# Substitutions in a minibinder against a putative Rosoideae dioxygenase

The target is a putative oxoglutarate/iron-dependent dioxygenase, isopenicillin N synthase, from Rosoideae.

Target sequence: MIRHLFSLPVQIKQKNMNPKPYHGYFGQYASIPLFESFGLEDASNYDSLRNFTELMWPNDYRIHMIKQLDELKDMIELMILDSYGLAEKLNSIMVCKTLLQIMKYSSPPSGEYMQGIHAHNDKVLSTIICDDQVSGLEFQTKDGQWIKFSLSPNSFVFIVGDPLLAWSNGRMHPVNHRVKMCGENERYSLGIRSICSSSRRYHHQGTKRVGR

Starting binder sequence: MKISKEFVKALEEFGPIIIHPNDDQIKFILPPPDLSSSDDKVTEIDIYLTKDKITIEEYNKNGLIKKEIIKL

The two are predicted to dock like this:
Amino acid sequence: MIRHLFSLPVQIKQKNMNPKPYHGYFGQYASIPLFESFGLEDASNYDSLRNFTELMWPNDYRIHMIKQLDELKDMIELMILDSYGLAEKLNSIMVCKTLLQIMKYSSPPSGEYMQGIHAHNDKVLSTIICDDQVSGLEFQTKDGQWIKFSLSPNSFVFIVGDPLLAWSNGRMHPVNHRVKMCGENERYSLGIRSICSSSRRYHHQGTKRVGR
Amino acid sequence: MKISKEFVKALEEFGPIIIHPNDDQIKFILPPPDLSSSDDKVTEIDIYLTKDKITIEEYNKNGLIKKEIIKL
Repeated sequence: MIRHLFSLPVQIKQKNMNPKPYHGYFGQYASIPLFESFGLEDASNYDSLRNFTELMWPNDYRIHMIKQLDELKDMIELMILDSYGLAEKLNSIMVCKTLLQIMKYSSPPSGEYMQGIHAHNDKVLSTIICDDQVSGLEFQTKDGQWIKFSLSPNSFVFIVGDPLLAWSNGRMHPVNHRVKMCGENERYSLGIRSICSSSRRYHHQGTKRVGR
Repeated sequence: MKISKEFVKALEEFGPIIIHPNDDQIKFILPPPDLSSSDDKVTEIDIYLTKDKITIEEYNKNGLIKKEIIKL
């Protein structure tokens, strides 16, 4: 269970420390004191994912679910990009990796509402999220209303990020979302995210735009 | 894989998509974009993906109003 992972001794949690970006334990930030997470960059690499999941969830076989969700995320992204006529063009200039992030939100002091994480849009290309059915996730509608969002067991939510807004020429909607904690229950969630960056070899395009 | 224009349009309108995988299909549920869009407009789109087809069901407040099947 994810709760057991965060209860491990510091030395065990520190085994996830790595000089690579997006690796390792994050926690105890003053602006979001309820939040901590473990990150594994390049989670599409089977050996890295297996080693991480076996360390954190022995005999749980969670690796199969994570792989299937990552494949689904990639399929949805391709469907979106293909609909805009961008799939081949952007694949030639973008490099994408999968980040697995496991998140814990501690319960606030009794009777208080407290920020788990501030309202934001995702900066990654896309994310699939699942949780433990403890409330806290909220989405903002286009007209500014906040909706409390609950997932059924074995359900997930797909969220687009800012790069898809940019690539769709403003048509995609990266939903603004937050986590607000209340009550005695801590919340656990898992995010499977696409992190994309441009190729470093392509440093000059000449003077013309696409379509000339 | 061919893409459904209705699927992408729903993403543009709603943002988040709920995913329900099971043994032989994946169901996607697209929630309404706001609380006030309750007239005869679409209130929910359900998309079922299997190995060989995509089924799209559109609902308003009175129930199912459109069903489309796309062979893969």

All structures and binding effects described here are computed predictions rather than measurements.

## L11->V

The binder's L11, in its first helix, rests against target residues I80, F158 and M172. With valine here the design ranks about the same, and leucine stays. V11 keeps only the M172 contact, while binder L35 gains one with target I147, which may offset the loss.

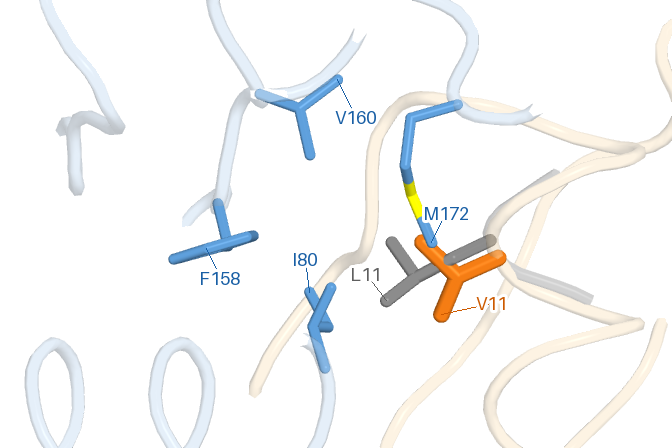
L11->V, with the old side chain in gray, the new one in orange, and target I80, F158, V160 and M172 in blue. Here and below, any dashes link polar atoms that lie close in one sampled model; the text follows the consensus of the predictions, so the two can differ.

## E12->D

Next along the helix, E12 hydrogen-bonds to target Y84, makes a backbone hydrogen bond to K142 and lies against R171 and M172. Aspartate gives a poorer predicted binder and is not kept. The variant cannot be placed reliably on the target. Since the charge is unchanged, the shorter reach is the likely problem.

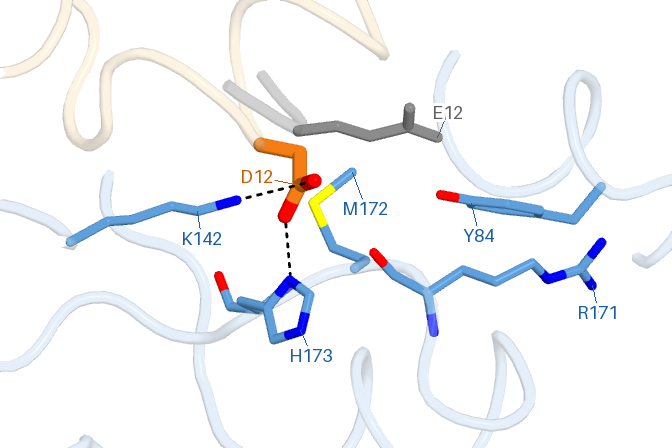
E12->D beside target Y84, K142, R171 and M172.

## P16->L

P16, in the binder's first strand, contacts target F139 and V175. The leucine variant ranks better and becomes the best design so far. L16 adds target V157 to those contacts, and target V160 now touches binder L11 and forms a backbone hydrogen bond with binder G15. Leucine probably fills this hydrophobic patch more fully, and removing the proline ring may free the neighboring backbone to pair.

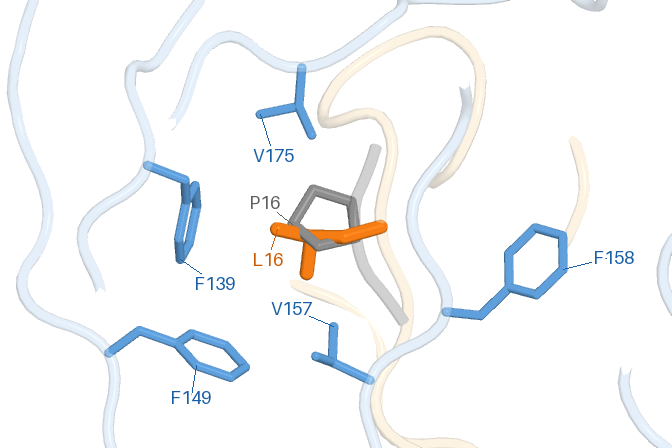
P16->L among target F139, V157 and V175.

## I19->H

Further along the strand, I19 touches target L72 and F158 while its backbone pairs with F156. Histidine ranks far worse, so isoleucine remains. No dependable bound structure emerges, plausibly because a polar ring is poorly accommodated among nonpolar side chains.

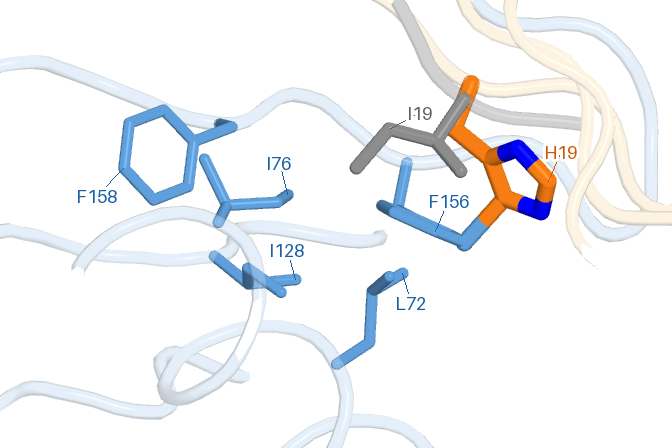
I19->H with target L72, F156 and F158.

## E13->Y

E13, on the binder's first helix, forms a salt bridge with target K142. Tyrosine leaves the ranking essentially unchanged and is not adopted. Y13 lies against the same lysine, suggesting that packing can replace the charge pair or that neither contributes much.

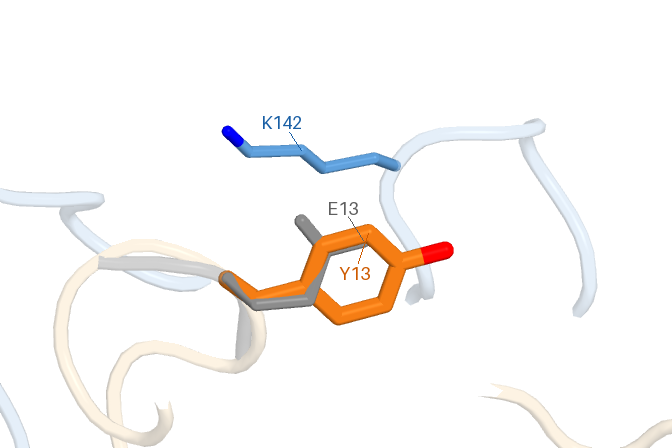
E13->Y next to target K142.

## L11->K

In the best design so far, L11 contacts target I80, F158, V160 and M172, and its backbone bonds to that of H173. The lysine variant is a far poorer predicted binder and is discarded. Its position on the target is uncertain, but the cost of burying a charge in this hydrophobic pocket would explain the result.

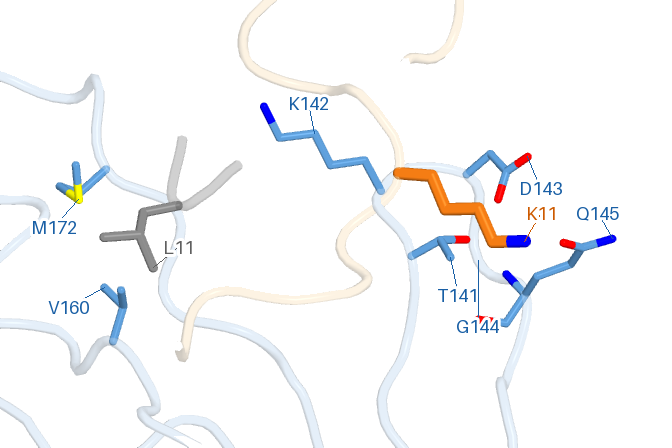
L11->K, with the variant superimposed on the earlier design's pose, near target K142, V160 and M172.

## F7->W

One helical turn earlier, the binder's F7 leans on target I76 and M79. This substitution ranks worse and is dropped. W7 keeps M79 but exchanges I76 for I80, and binder H20 loses its packing against target S155. The larger ring may fit less well and shift the binder.

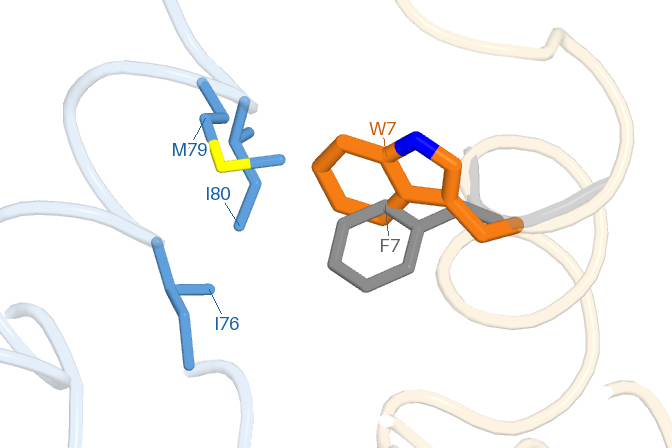
F7->W against target I76, M79 and I80.

## F28->G

F28 reaches from the binder's second strand to target I76. Removing its side chain makes a poorer predicted binder, so phenylalanine is retained. G28 has no lasting target contact, and binder F7 also loses I76. Binder I19, P21 and L72 gain contacts with target F156, N154 and M75 respectively, but these apparently do not make up for the lost packing around I76.

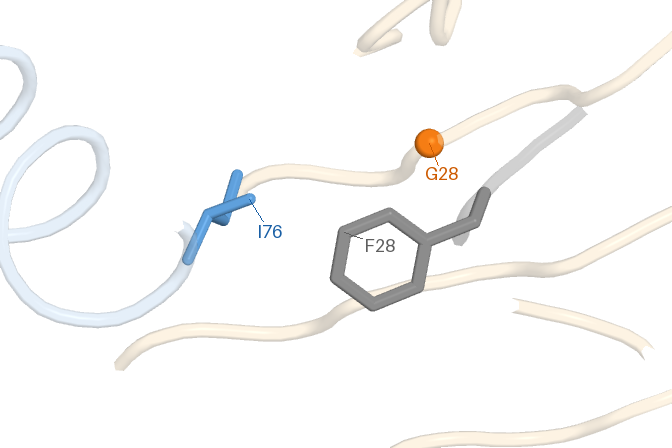
F28->G near target I76.

## G15->L

G15 lies in the loop between the binder's first helix and strand, bonded backbone to backbone with target V160. With leucine the design ranks far worse, and glycine stays. The prediction settles on no reliable arrangement. This turn probably lacks room for a large side chain, or needs backbone angles that glycine adopts most easily.

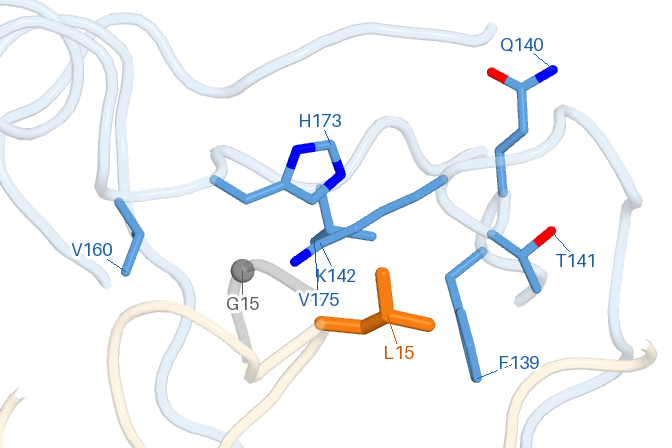
G15->L surrounded by target F139, V160, H173 and V175.

## H20->Q

On the binder's first strand, H20 both touches and hydrogen-bonds to target S155. Glutamine gives a far better predicted binder, and joins L16 in the best design so far. Q20 makes the same contacts, so they do not explain the gain. Its flexible amide might allow better hydrogen-bond geometry.

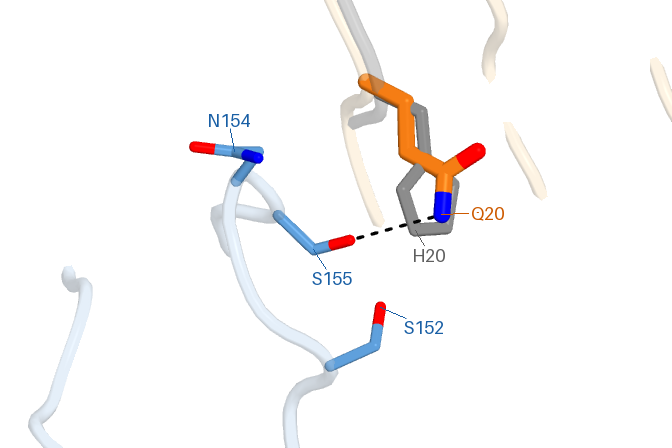
H20->Q beside target S152, N154 and S155.

## I19->V

The binder's I19 now sits among target L72, I76, I128 and F158, with its backbone still paired to F156. Valine ranks about level with it and is not carried forward. V19 keeps L72, I76 and the backbone bond, while binder I26 picks up target M75. A smaller side chain seems acceptable here if it remains hydrophobic and suited to a strand.

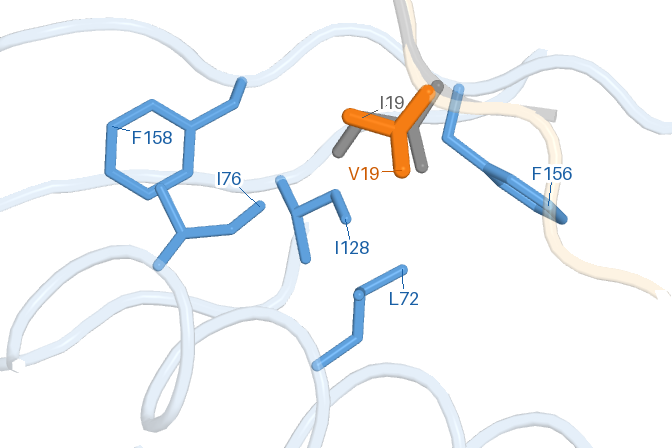
I19->V among target L72, I76, I128, F156 and F158.

## K2->H

K2, in the loop at the binder's N-terminus, only grazes target D82. The trial makes no appreciable difference to the ranking, and lysine stays. H2 has no persistent partner, as might be expected of a peripheral position.

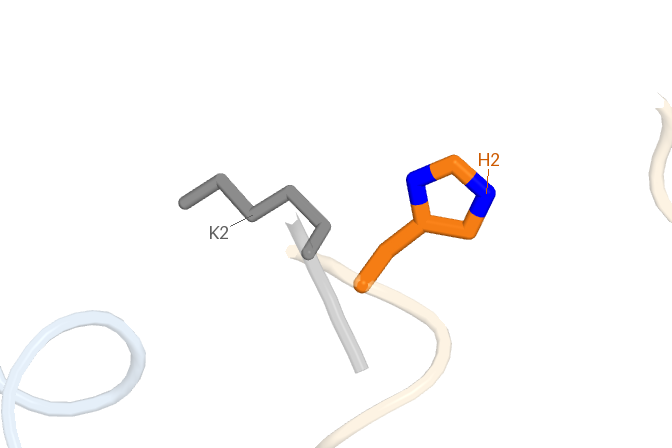
K2->H, with the old binder superimposed on the new pose and no target residue close enough to draw.

## I18->V

I18, in the binder's first strand, lies against target F149. Shortening it to valine ranks worse, so the substitution is rejected. V18 still reaches F149 and binder L16 gains contact with target V175, but the backbone bond between binder L11 and target H173 disappears. The extra carbon of isoleucine may help seat strand and helix together.

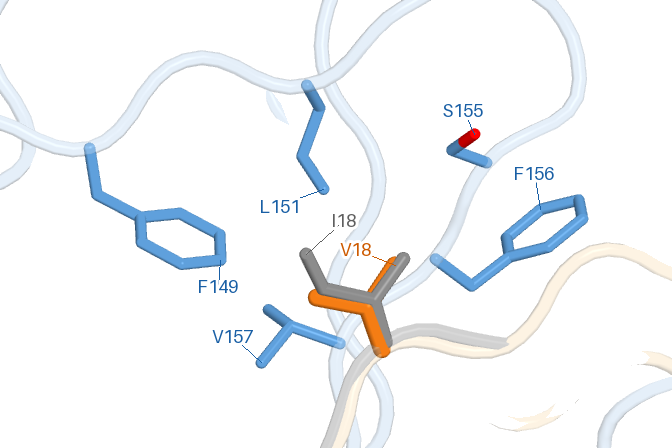
I18->V with target F149, L151 and V157.

## F14->L

At the end of the binder's first helix, F14 makes only glancing contact with target H173 and V175. The leucine variant is a poorer predicted binder and is set aside. L14 brushes the same residues, and binder L16 gains contact with V175, so the contacts leave the decline unexplained. The aromatic ring could instead support the binder's own fold.

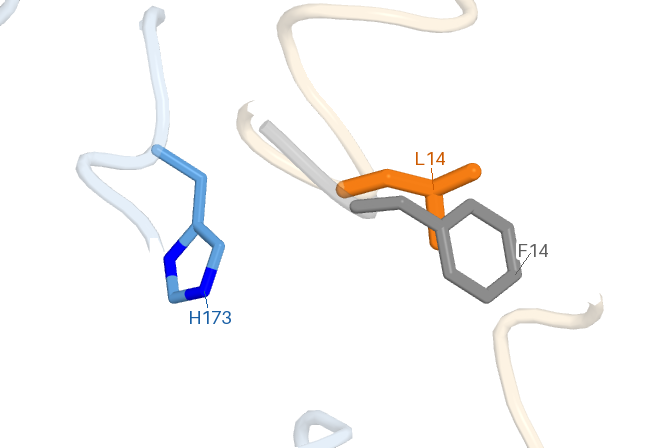
F14->L near target H173.

## F7->K

In the best design so far, F7 of the first helix rests on target I76. Lysine ranks far worse and is not kept. No trustworthy binding geometry results, probably because a charged side chain is a poor match for this nonpolar face of the target's helix.

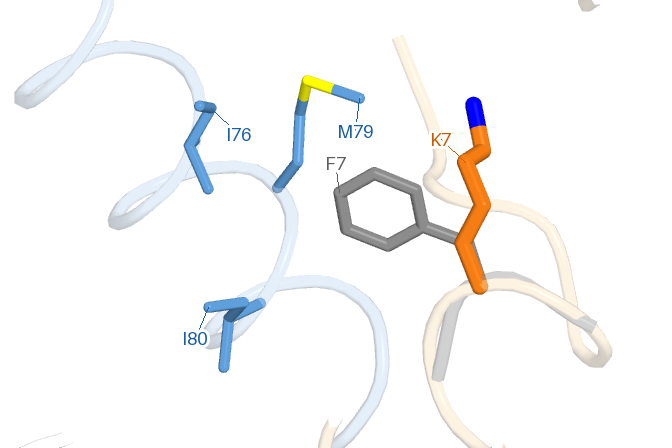
F7->K facing target I76, M79 and I80.

## I19->K

This trial puts lysine in the binder's first strand, where I19 meets target L72, I76, I128 and F158 and pairs with the F156 backbone. The result is a far poorer predicted binder, and isoleucine stays. As with histidine, the complex cannot be modelled with confidence. Together with the tolerance of valine, this suggests that hydrophobicity matters more here than exact size.

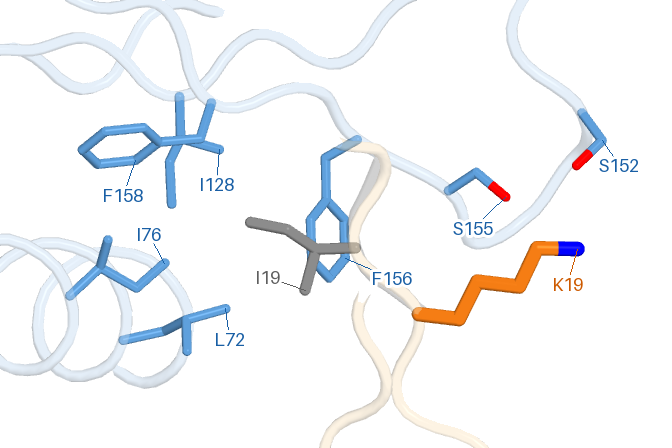
I19->K among target L72, I76, I128 and F158.

## E12->M

Methionine replaces the binder's helical E12, which hydrogen-bonds to target Y84, has a backbone bond to K142 and touches R171 and M172. The design ranks worse, so glutamate is retained. M12 preserves all of these except the bond to Y84, which points to a contribution from the carboxylate. Read alongside the aspartate trial, the position appears to need both length and a good hydrogen-bond acceptor.

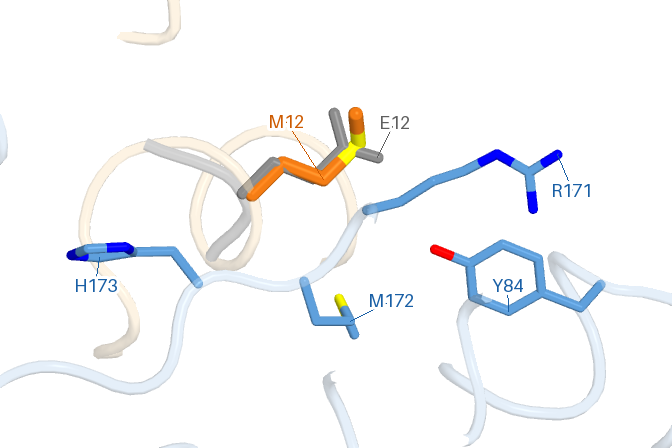
E12->M beside target Y84, R171 and M172.

## P31->Q

P31, in the binder's second strand, has no stable contact with the target. The glutamine variant ranks better and is carried forward. Q31 finds no steady partner either, but binder S4 now touches target M79 and binder I26 touches target L72. The benefit is probably indirect: replacing proline restores a backbone NH and may let the strand settle more favorably.

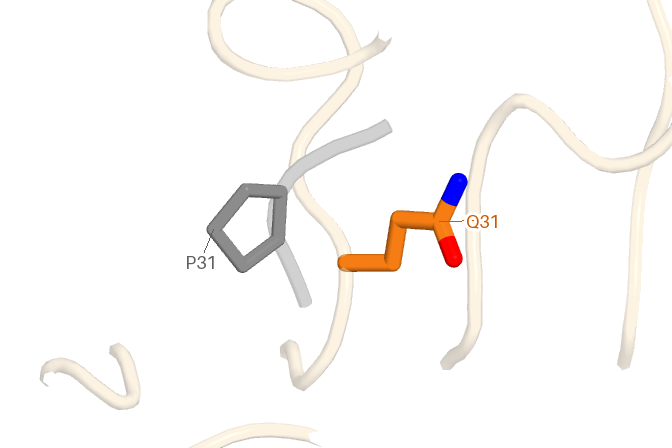
P31->Q, with no target residue near enough to be shown.

## The design with P16->L + H20->Q + P31->Q

The best design overall combines these three substitutions. It ranks far better than the starting binder, and its interface is predicted with confidence.

Final binder sequence: MKISKEFVKALEEFGLIIIQPNDDQIKFILQPPDLSSSDDKVTEIDIYLTKDKITIEEYNKNGLIKKEIIKL

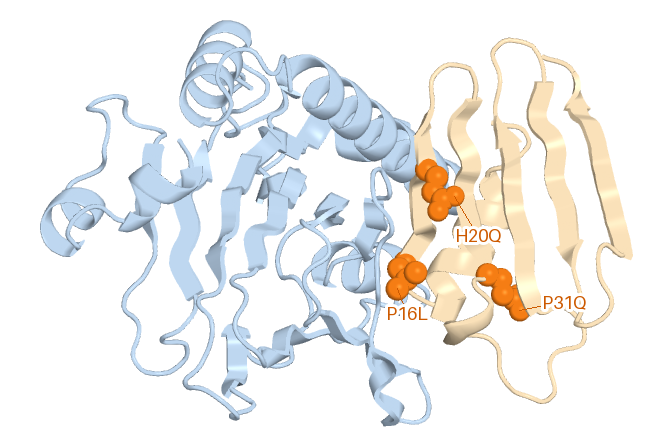
The whole final complex, with the target in pale blue, the binder in pale orange and the side chains that differ from the start as orange spheres.

## What the predictions favor for this target

The predictions favor a binder whose helix covers a hydrophobic surface while its strand pairs with a target strand. Binder G15, I17 and I19 supply the backbone bonds to target V160, F158 and F156 respectively.

On the binder's helix, position 7 does best with phenylalanine, and position 11 accepts leucine or valine. Position 12 favors glutamate, which reaches target Y84, and position 14 favors phenylalanine over leucine. Along the binder's strand, the preferred residues are leucine at 16, isoleucine at 18, isoleucine or valine at 19, and glutamine at 20, facing target S155. The second strand benefits from phenylalanine at 28 and glutamine at 31, whereas positions 2 and 13 tolerate the substitutions tried.

The largest predicted penalties come from lysine at binder positions 7, 11 or 19, histidine at 19, and leucine in place of G15. Designs are therefore expected to fare best when they keep charged and polar groups out of the hydrophobic contacts, leave the glycine turn intact, and avoid proline at strand positions 16 and 31.